The starting design was a 94-residue minibinder against the anti-sigma factor antagonist of Actinokineospora auranticolor.

Target: MTNPLTITTGFGVHGDLIQAEGEIDLATAGELRDALDAVFATDHSSATVVVDLTGVTFMDSAGLSVLLRAAKRAKATGRQLTVAAIPAGPVRRVLDLSGLGTIFPVVDEPGTAPL

Starting design: MSAKEELEEIIEELVEKAKKEGSKRALALLIYGHAILVYYKRKKLKEEELKKLVKKLKDKYESESEEGVDEVEDVDVEEVADNFEKLFKYYKNQ

Backbone model:
């Protein structure tokens, strides 16, 4: 049985944008990780990389691991990682329960990410 | 011992190591081990599938190599490990 996760990459008003839709767990987290790795492997374009998780319906600590890796890569390359997540949604819940939501800015919508 | 029981023992050891030693490596492996446990229960993995995942975790835990482990930066290791211990205990009792 496969978990549906759809990743879309592009640019928003703030720069690089990665949008995820579906479930992030051990089986699918690698797809998100690979997309983020590709963004950070590119010769830079913007100071901010936004990960839009507002379409994510489930996330566990596999997703947390991916975000932590991305935050480390962002810091190492002089960039900022920002995560968009629905208020009171599944991504916010995991970040709150783990205590890891303070490592990067979390905003309600991708369009409100800091520049 | 079943793969599930082996996983749970490794998680408990990782919690203690992260809390006692402030080990960022142990914390990173704890986060990964917790993801395996959640995935196992949600997807009702077969024993063989779980064995493979647990073996990967166990190899990383025992190797002391830093390859393939992304340590968590800029966190209070004990606090995060405490949070994952609570999540593990809650999930185990479900």
């Amino acid at each position: 049985m496969t978990n549906p996760l759809t990743i879309t990459t592009g640019f928003g008003v703030h720069g690089d944008l990665i949008q995820a839709e579906g479930e992030i767990d051990l089986a699918t987290a690698g797809e998100l990780r690979d997309a983020l790795d590709a963004v950070f492997a590119t010769d830079h374009s913007s100071a901010t990389v936004v990960v839009d998780l507002t379409g994510v319906t489930f996330m566990d600590s596999a997703g947390l691991s991916v975000l932590l890796r991305a935050a480390k890569r962002a810091k190492a390359t002089g960039r900022q990682l920002t995560v968009a997540a629905i208020p009171a949604g599944p991504v916010r819940r995991v970040l709150d329960l783990s205590g890891l939501g303070t490592i990067f800015p979390v905003v309600d919508e991708p369009g409100t990410a800091p520049l | 011992m079943s793969a599930k029981e082996e996983l749970e023992e490794i998680i408990e050891e990782l919690v203690e190591k992260a809390k006692k030693e402030g080990s960022k490596r142990a914390l990173a492996l704890l986060i990964y081990g917790h993801a395996i446990l959640v995935y196992y229960k949600r997807k009702k993995l077969k024993e063989e599938e779980l064995k493979k995942l647990v073996k990967k975790l166990k190899d990383k835990y025992e190797s002391e190599s830093e390859e393939g482990v992304d340590e968590v930066e800029d966190v209070d290791v004990e606090e995060v490990a405490d949070n994952f211990e609570k999540l593990f205990k809650y999930y185990k009792n479900q």

The binder met the target mainly through its second and fourth helices and a loop. Along helix 2, I31 and A35 lay against target S61, V38 against target D60, and Y39 across target D25, L26 and A27, while R42 formed salt bridges with target E23 and D25. Binder Y32 and L53 also touched target L26. The binder's loop ran past target L68, R69, K75 and I103, and on helix 4, V80, N83, F84 and L87 covered target L97, S98 and L100.

All structures and outcomes here were computed from models of the interface, and none was measured. Each mutant was built on, and compared with, the best design so far, called the working design.

## Mutant 1: H34F

H34F, in helix 2, was predicted to be beneficial and became part of the working design. Histidine and phenylalanine both only grazed target S61, so the contacts did not explain the gain.

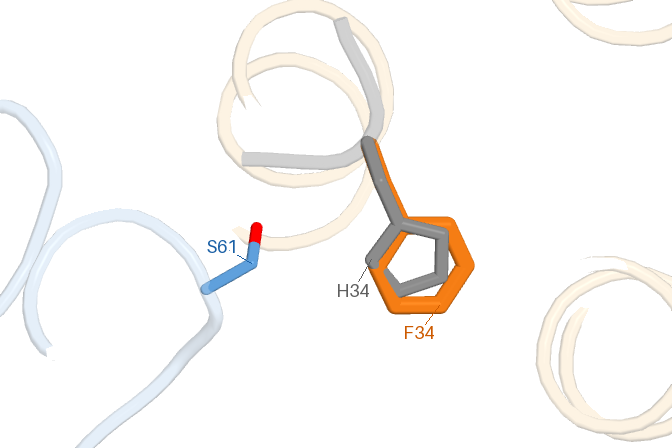
H34F beside target S61, with the old side chain in gray, the new one in orange and target residues in blue. Throughout, dashed lines are the polar contacts of just the one model drawn; the text goes by what most predictions agree on, which may be fewer bonds.

## Mutant 2: E73D

Shortening this loop residue with E73D was predicted to be neutral, and the mutation was not kept. The glutamate had brushed target K72, and the aspartate rested against it more fully. Both offered a negative charge near the lysine, which may be why the exchange mattered little.

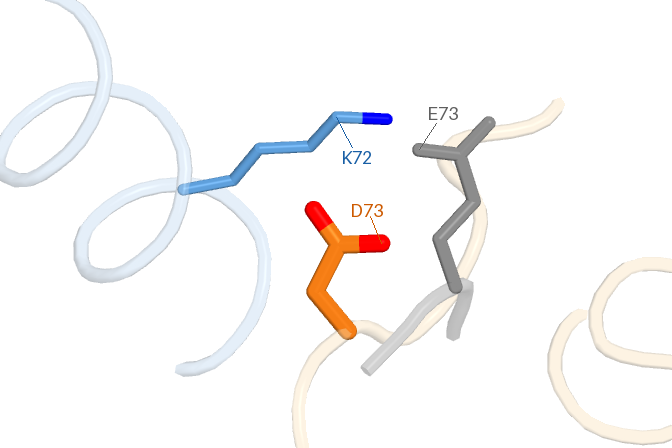
E73D and target K72.

## Mutant 3: F34H, G68D and V72L

Restoring histidine with F34H, together with the loop mutations G68D and V72L, left the ranking about level, so the working design stayed. Binder residue 34 still skimmed target S61, residue 68 made no consistent contact in either form, and leucine at 72 reached target L68 as faintly as valine had. The loop mutations may have offset the loss of F34, but their effects could not be separated.

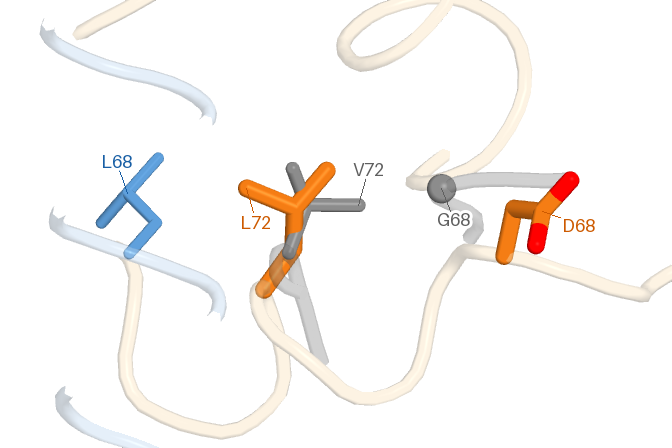
V72L and G68D, with target L68.

## Mutant 4: R42W

R42W, in helix 2, was expected to hurt badly and was discarded. Arginine had paired with target E23 and D25 while lying against target F58. Tryptophan, uncharged and rigid, held none of these contacts. Binder K43 picked up a salt bridge to target D25, but this apparently could not replace a side chain that served both the acids and the aromatic ring.

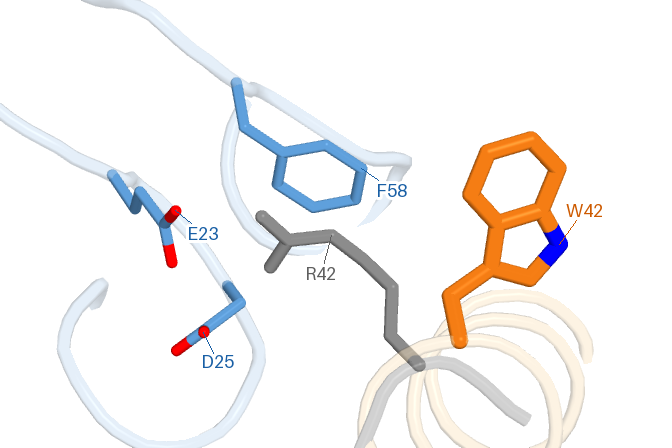
R42W with target E23, D25 and F58.

## Mutant 5: I31S

The I31S mutant ranked far lower than the working design. Serine preserved this helix 2 position's backbone hydrogen bond to target S61 and added hydrogen bonds to the S61 backbone and to target S65, but it gave up the isoleucine's close fit against S61. The hydrophobic bulk was probably worth more than the new bonds, which must compete with water.

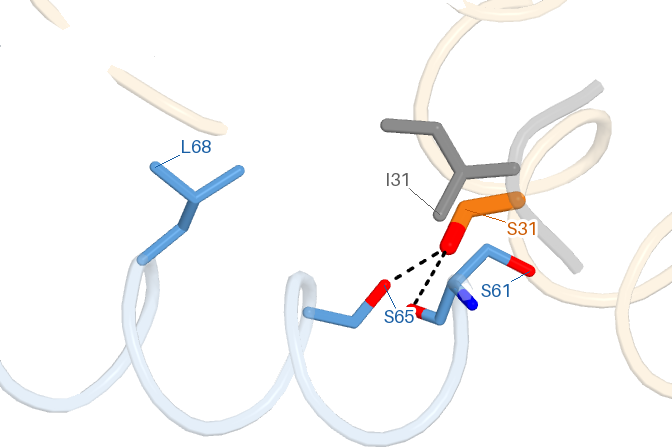
I31S among target S61, S65 and L68.

## Mutant 6: A35K

A35K was predicted to be strongly deleterious. Alanine in helix 2 had sat against target A62 and hydrogen-bonded through its backbone to target S61. Lysine kept both contacts and also pressed on target L26 and S61, yet binder I31 and F84 each lost their snug contact with S61. The long, charged side chain seems to have crowded a tight spot at its neighbors' expense.

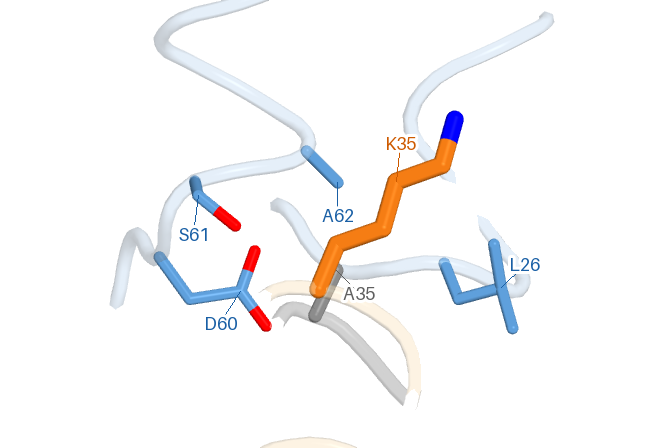
A35K with target L26, D60, S61 and A62.

## Mutant 7: I31N

With I31N, the design ranked much lower. Asparagine retained the backbone hydrogen bond and side-chain contact with target S61 and added a bond to that residue's backbone, while binder F84 came away from target S98. As with serine, extra hydrogen bonding did not compensate. Because asparagine is close to isoleucine in size, the result suggested that the site needed nonpolar character as well as volume.

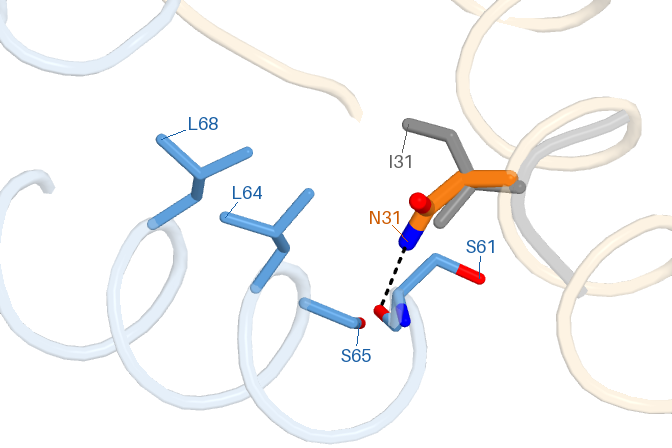
I31N near target S61, L64, S65 and L68.

## Mutant 8: R42S

R42S was expected to hurt, though less severely than tryptophan at the same position. Serine was too short to reach the target, so the salt bridges to E23 and D25 and the contact with F58 all disappeared. A small residue may simply have left the site vacant, without the added difficulty of accommodating a large ring.

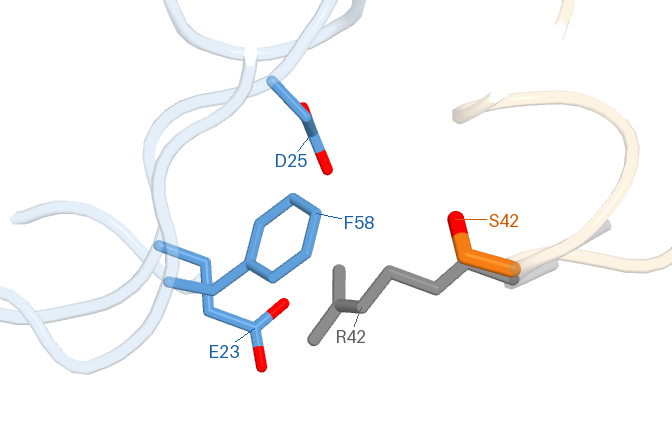
R42S opposite target E23, D25 and F58.

## Mutant 9: Y32I, E71L and V75L

Combining Y32I in helix 2 with E71L and V75L in the loop was predicted to be deleterious, and none was carried forward. Isoleucine at 32 lost the tyrosine's contact with target L26. Leucine at 71 stayed against target L68 and R69 but could not form the glutamate's salt bridge to R69. Leucine at 75 added target L68 to its existing partners, L100 and I103. Either loss could have outweighed that gain, and no single mutation could be blamed.

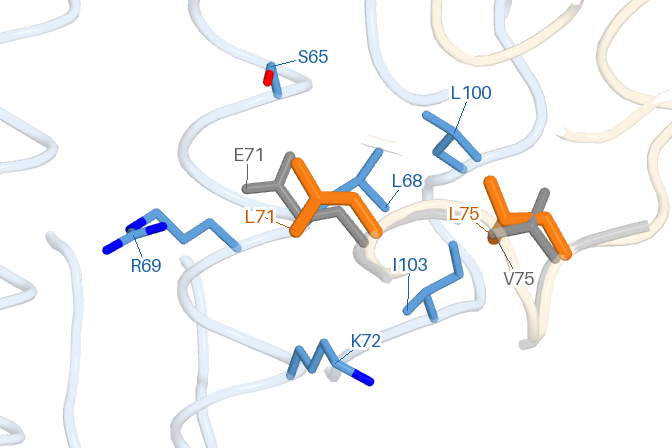
E71L and V75L with target L68, R69, L100 and I103.

## Mutant 10: R42E

Reversing the charge with R42E sent the design far down the ranking. Glutamate still touched target F58, but it replaced the salt bridges with a negative charge near target E23 and D25, where repulsion was likely. Binder K43 again paired with D25, and again that did not rescue the mutant.

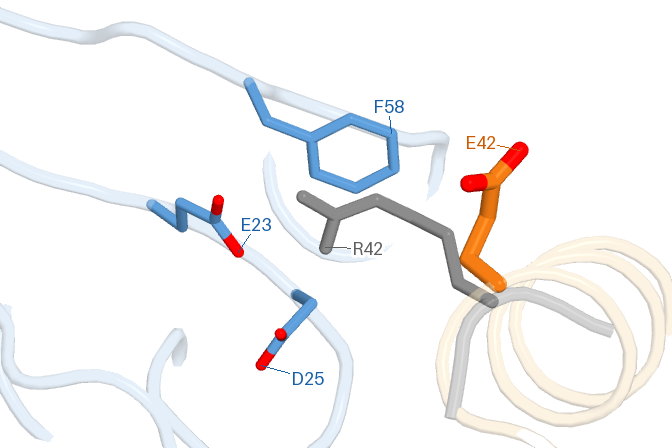
R42E facing target E23, D25 and F58.

## Mutant 11: V80A

V80A, in helix 4, was predicted to make little difference, and valine was retained. Valine had rested on target L100, whereas alanine made only glancing contact with target S98 and L100. The valine's fuller contact therefore appeared to contribute little.

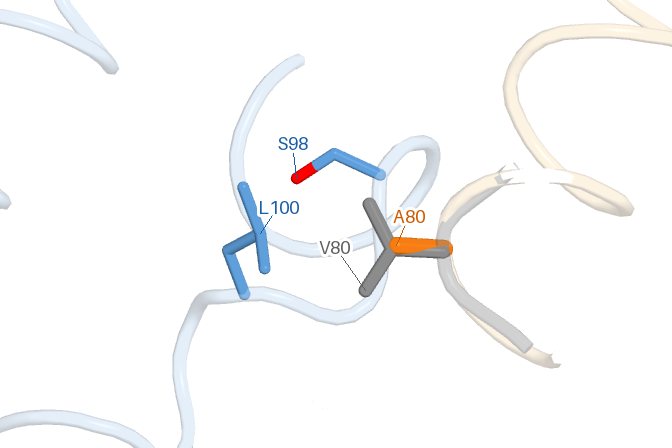
V80A with target S98 and L100.

## Mutant 12: V80T

V80T was expected to help, and it joined F34 in the working design. Threonine has nearly the shape of valine, with a hydroxyl replacing a methyl group, and it lay against target L100 just as valine had. A partly polar side chain may suit this position, but no new hydrogen bond to the target appeared, and the contacts left the gain unexplained.

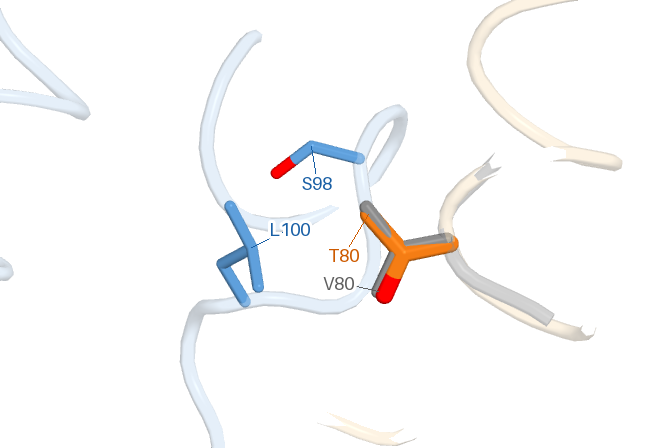
V80T with target S98 and L100.

## Mutant 13: N83D

N83D, also in helix 4, ranked far lower. Asparagine had hydrogen-bonded to the backbone of target S98. Aspartate stayed against S98 but lost the bond, plausibly because it lacks the amide NH2 that can donate to a backbone carbonyl. The loop changed too: binder E71 lost its contacts with target L68 and R69, including the salt bridge, while binder E73 settled against target K72.

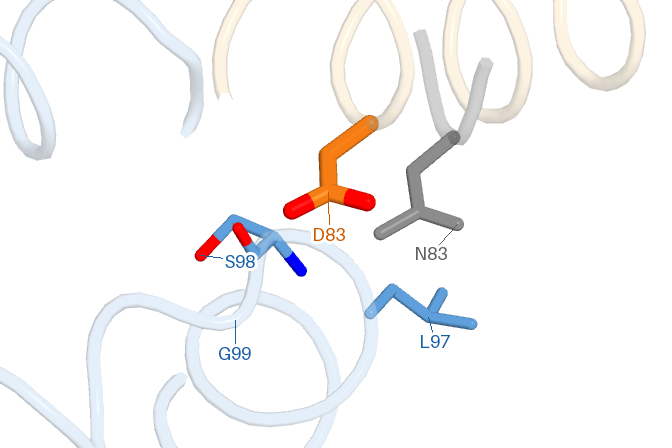
N83D beside target L97, S98 and G99.

## Mutant 14: N83V

The prediction for N83V was strongly deleterious. Valine could not hydrogen-bond to the target S98 backbone and only skimmed L97 and S98. Binder V75, T80 and F84 also lost contact with target I103, L100 and S98, respectively. Since a charged and a nonpolar replacement both fared poorly, the asparagine's hydrogen bond probably helped seat this side of the binder.

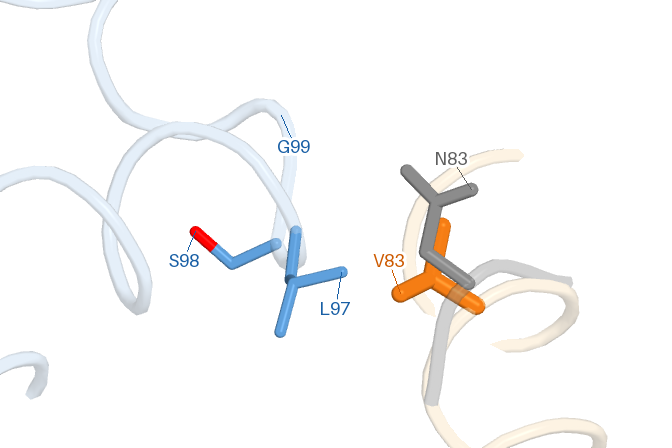
N83V beside target L97, S98 and G99.

## Mutant 15: I31L, V72Y and L87M

Together, I31L, V72Y and L87M ranked higher, and all three entered the working design. Leucine at 31 kept the isoleucine's contacts with target S61, along with its nonpolar character. In the loop, tyrosine at 72 lay firmly against target L68, which valine had hardly reached. In helix 4, methionine at 87 touched target S98 as well as L97.

Nearby, binder D70 gained contact with target K72, and binder V75 with target L68, while binder E71 left L68. Better coverage of the target's exposed leucines was a plausible reason for the gain, although no mutation could be credited alone.

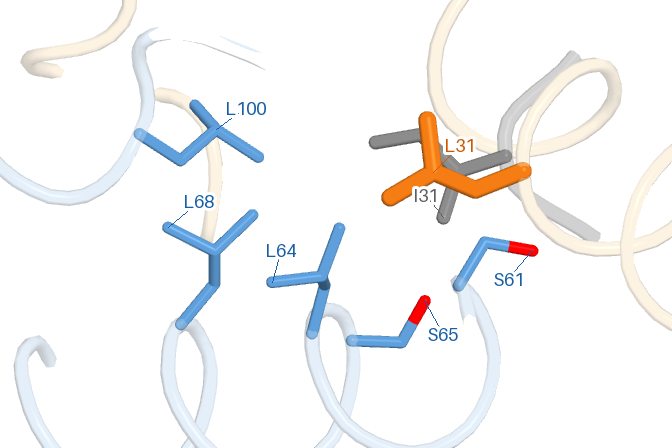
I31L among target S61, L64, S65, L68 and L100.

## Mutant 16: R42V, Y72Q and T80L

The combination of R42V, Y72Q and T80L was expected to hurt greatly and was dropped. Valine at 42 kept contact with target F58 but lost the salt bridge to E23. Glutamine at 72 still lay on target L68, while leucine at 80 exchanged threonine's contact with target L100 for faint ones with L68, S98 and L100. Binder D70 left target K72 and took over the R69 salt bridge from binder E71, and binder L31 reached target S65. The earlier single mutants made the loss of R42 a likely contributor, though it was not isolated here.

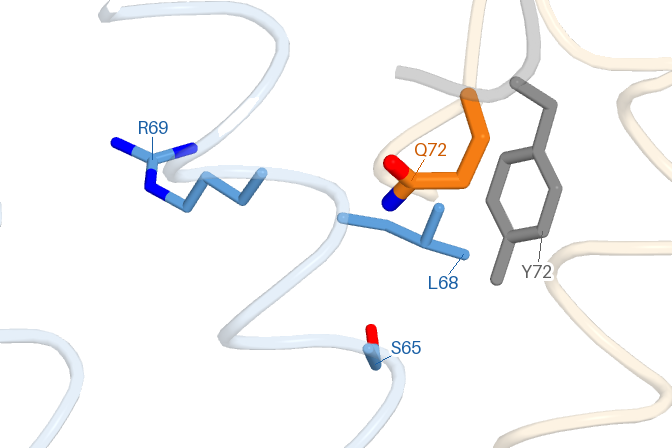
Y72Q with target S65, L68 and R69.

## Mutant 17: E71A

Trimming the loop with E71A was predicted to be neutral, so the glutamate stayed. Alanine gave up the salt bridge to target R69 but touched both L68 and R69, and binder Y72 gained a hydrogen bond to target S65. Either the salt bridge was worth little or the new contacts made up for it.

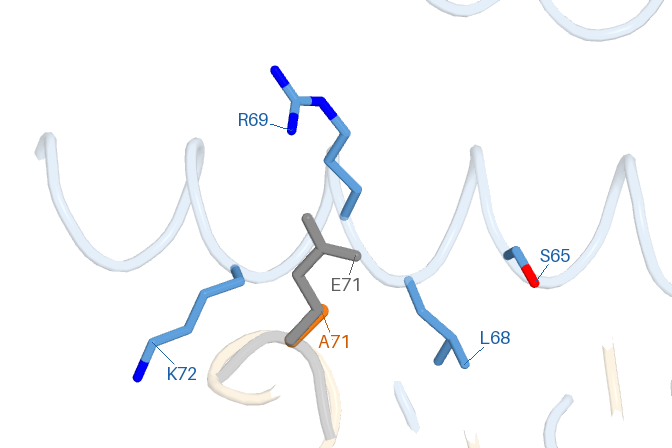
E71A with target S65, L68, R69 and K72.

## Mutant 18: E71L, E73Y and N83F

The mutant carrying E71L, E73Y and N83F ranked lower and was not adopted. The loop glutamates lost their salt bridges to target R69 and K72. Instead, leucine at 71 made a backbone hydrogen bond to target K72, and tyrosine at 73 leaned on that lysine. Phenylalanine at 83 covered target L97 and S98 without the asparagine's hydrogen bond, while binder F84 and M87 lost contact with S98 and L97, respectively.

Binder D70 moved from target K72 to pair with R69, and binder L31 and Y72 both reached target S65. The decline was consistent with the other replacements of N83, but the loop mutations may have shared in it.

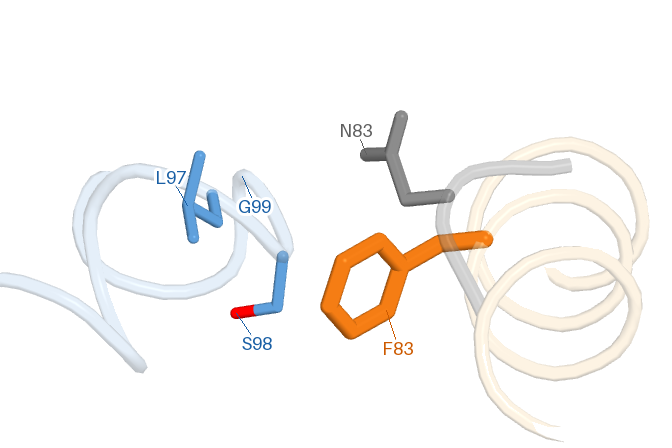
N83F beside target L97, S98 and G99.

## Mutant 19: A35Q, Y39I and R42E

Changing helix 2 with A35Q, Y39I and R42E was predicted to be highly deleterious, and the mutant was set aside. It could not be placed reliably on the target, so its new contacts were unknown. The mutations enlarged the alanine next to target A62, removed the ring spanning target D25, L26 and A27, and reversed the charge facing target E23. R42E had already ranked far lower alone, so this result said little about the other mutations.

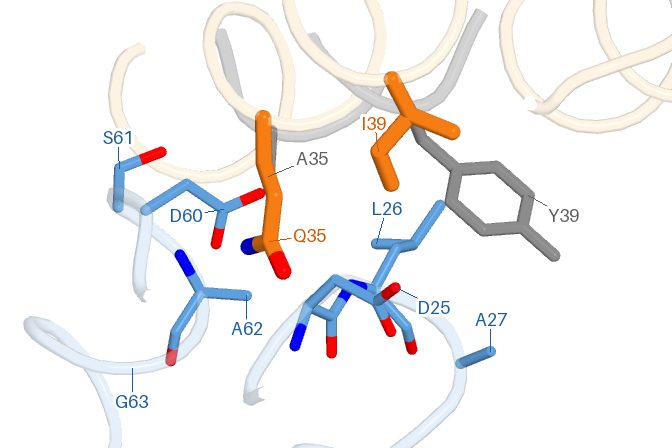
A35Q and Y39I laid onto the earlier design's pose, with target D25, L26, A27, D60, S61 and A62.

## The final design and the target's preferences

Mutant 15 was the best design overall. It carried I31L, H34F, V72Y, V80T and L87M, ranked far higher than the start, and had a confidently predicted interface.

Final design: MSAKEELEEIIEELVEKAKKEGSKRALALLLYGFAILVYYKRKKLKEEELKKLVKKLKDKYESESEEGVDEYEDVDVEETADNFEKMFKYYKNQ

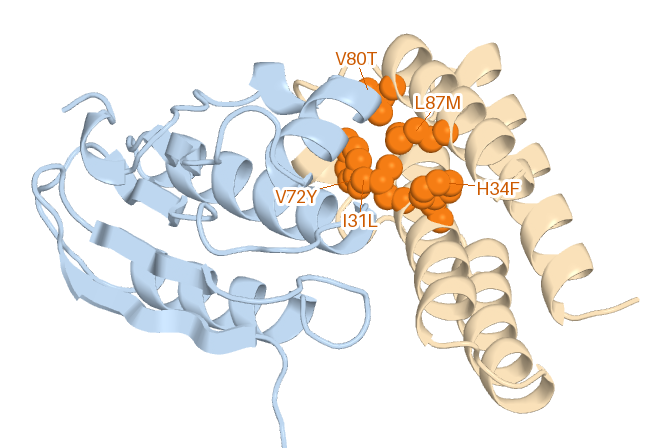
The final complex, with the target in pale blue, the binder in pale orange and side chains that differ from the start as orange spheres.

The predictions favored arginine at binder position 42, facing the target's acidic E23 and D25 and its F58, and asparagine at 83, bonded to the target S98 backbone. Around target S61 and A62, they favored a branched hydrophobic residue at 31 and a small one at 35. Binder Y32 and Y39 covered the region around target L26, and F84 touched target S61 and S98, but none was tested alone.

On the target's hydrophobic surface of L68, L97, L100 and I103, the best design placed Y72, V75, T80 and M87. Threonine was favored over valine at 80, and phenylalanine over histidine at 34 when tested alone, both for unclear reasons. The loop's acidic residues complemented target R69, K72 and K75, but tolerated alanine at 71 or aspartate at 73.

The predictions argued against polar residues at 31, a long charged side chain at 35, and any replacement tried for R42 or N83, even when it brought new contacts.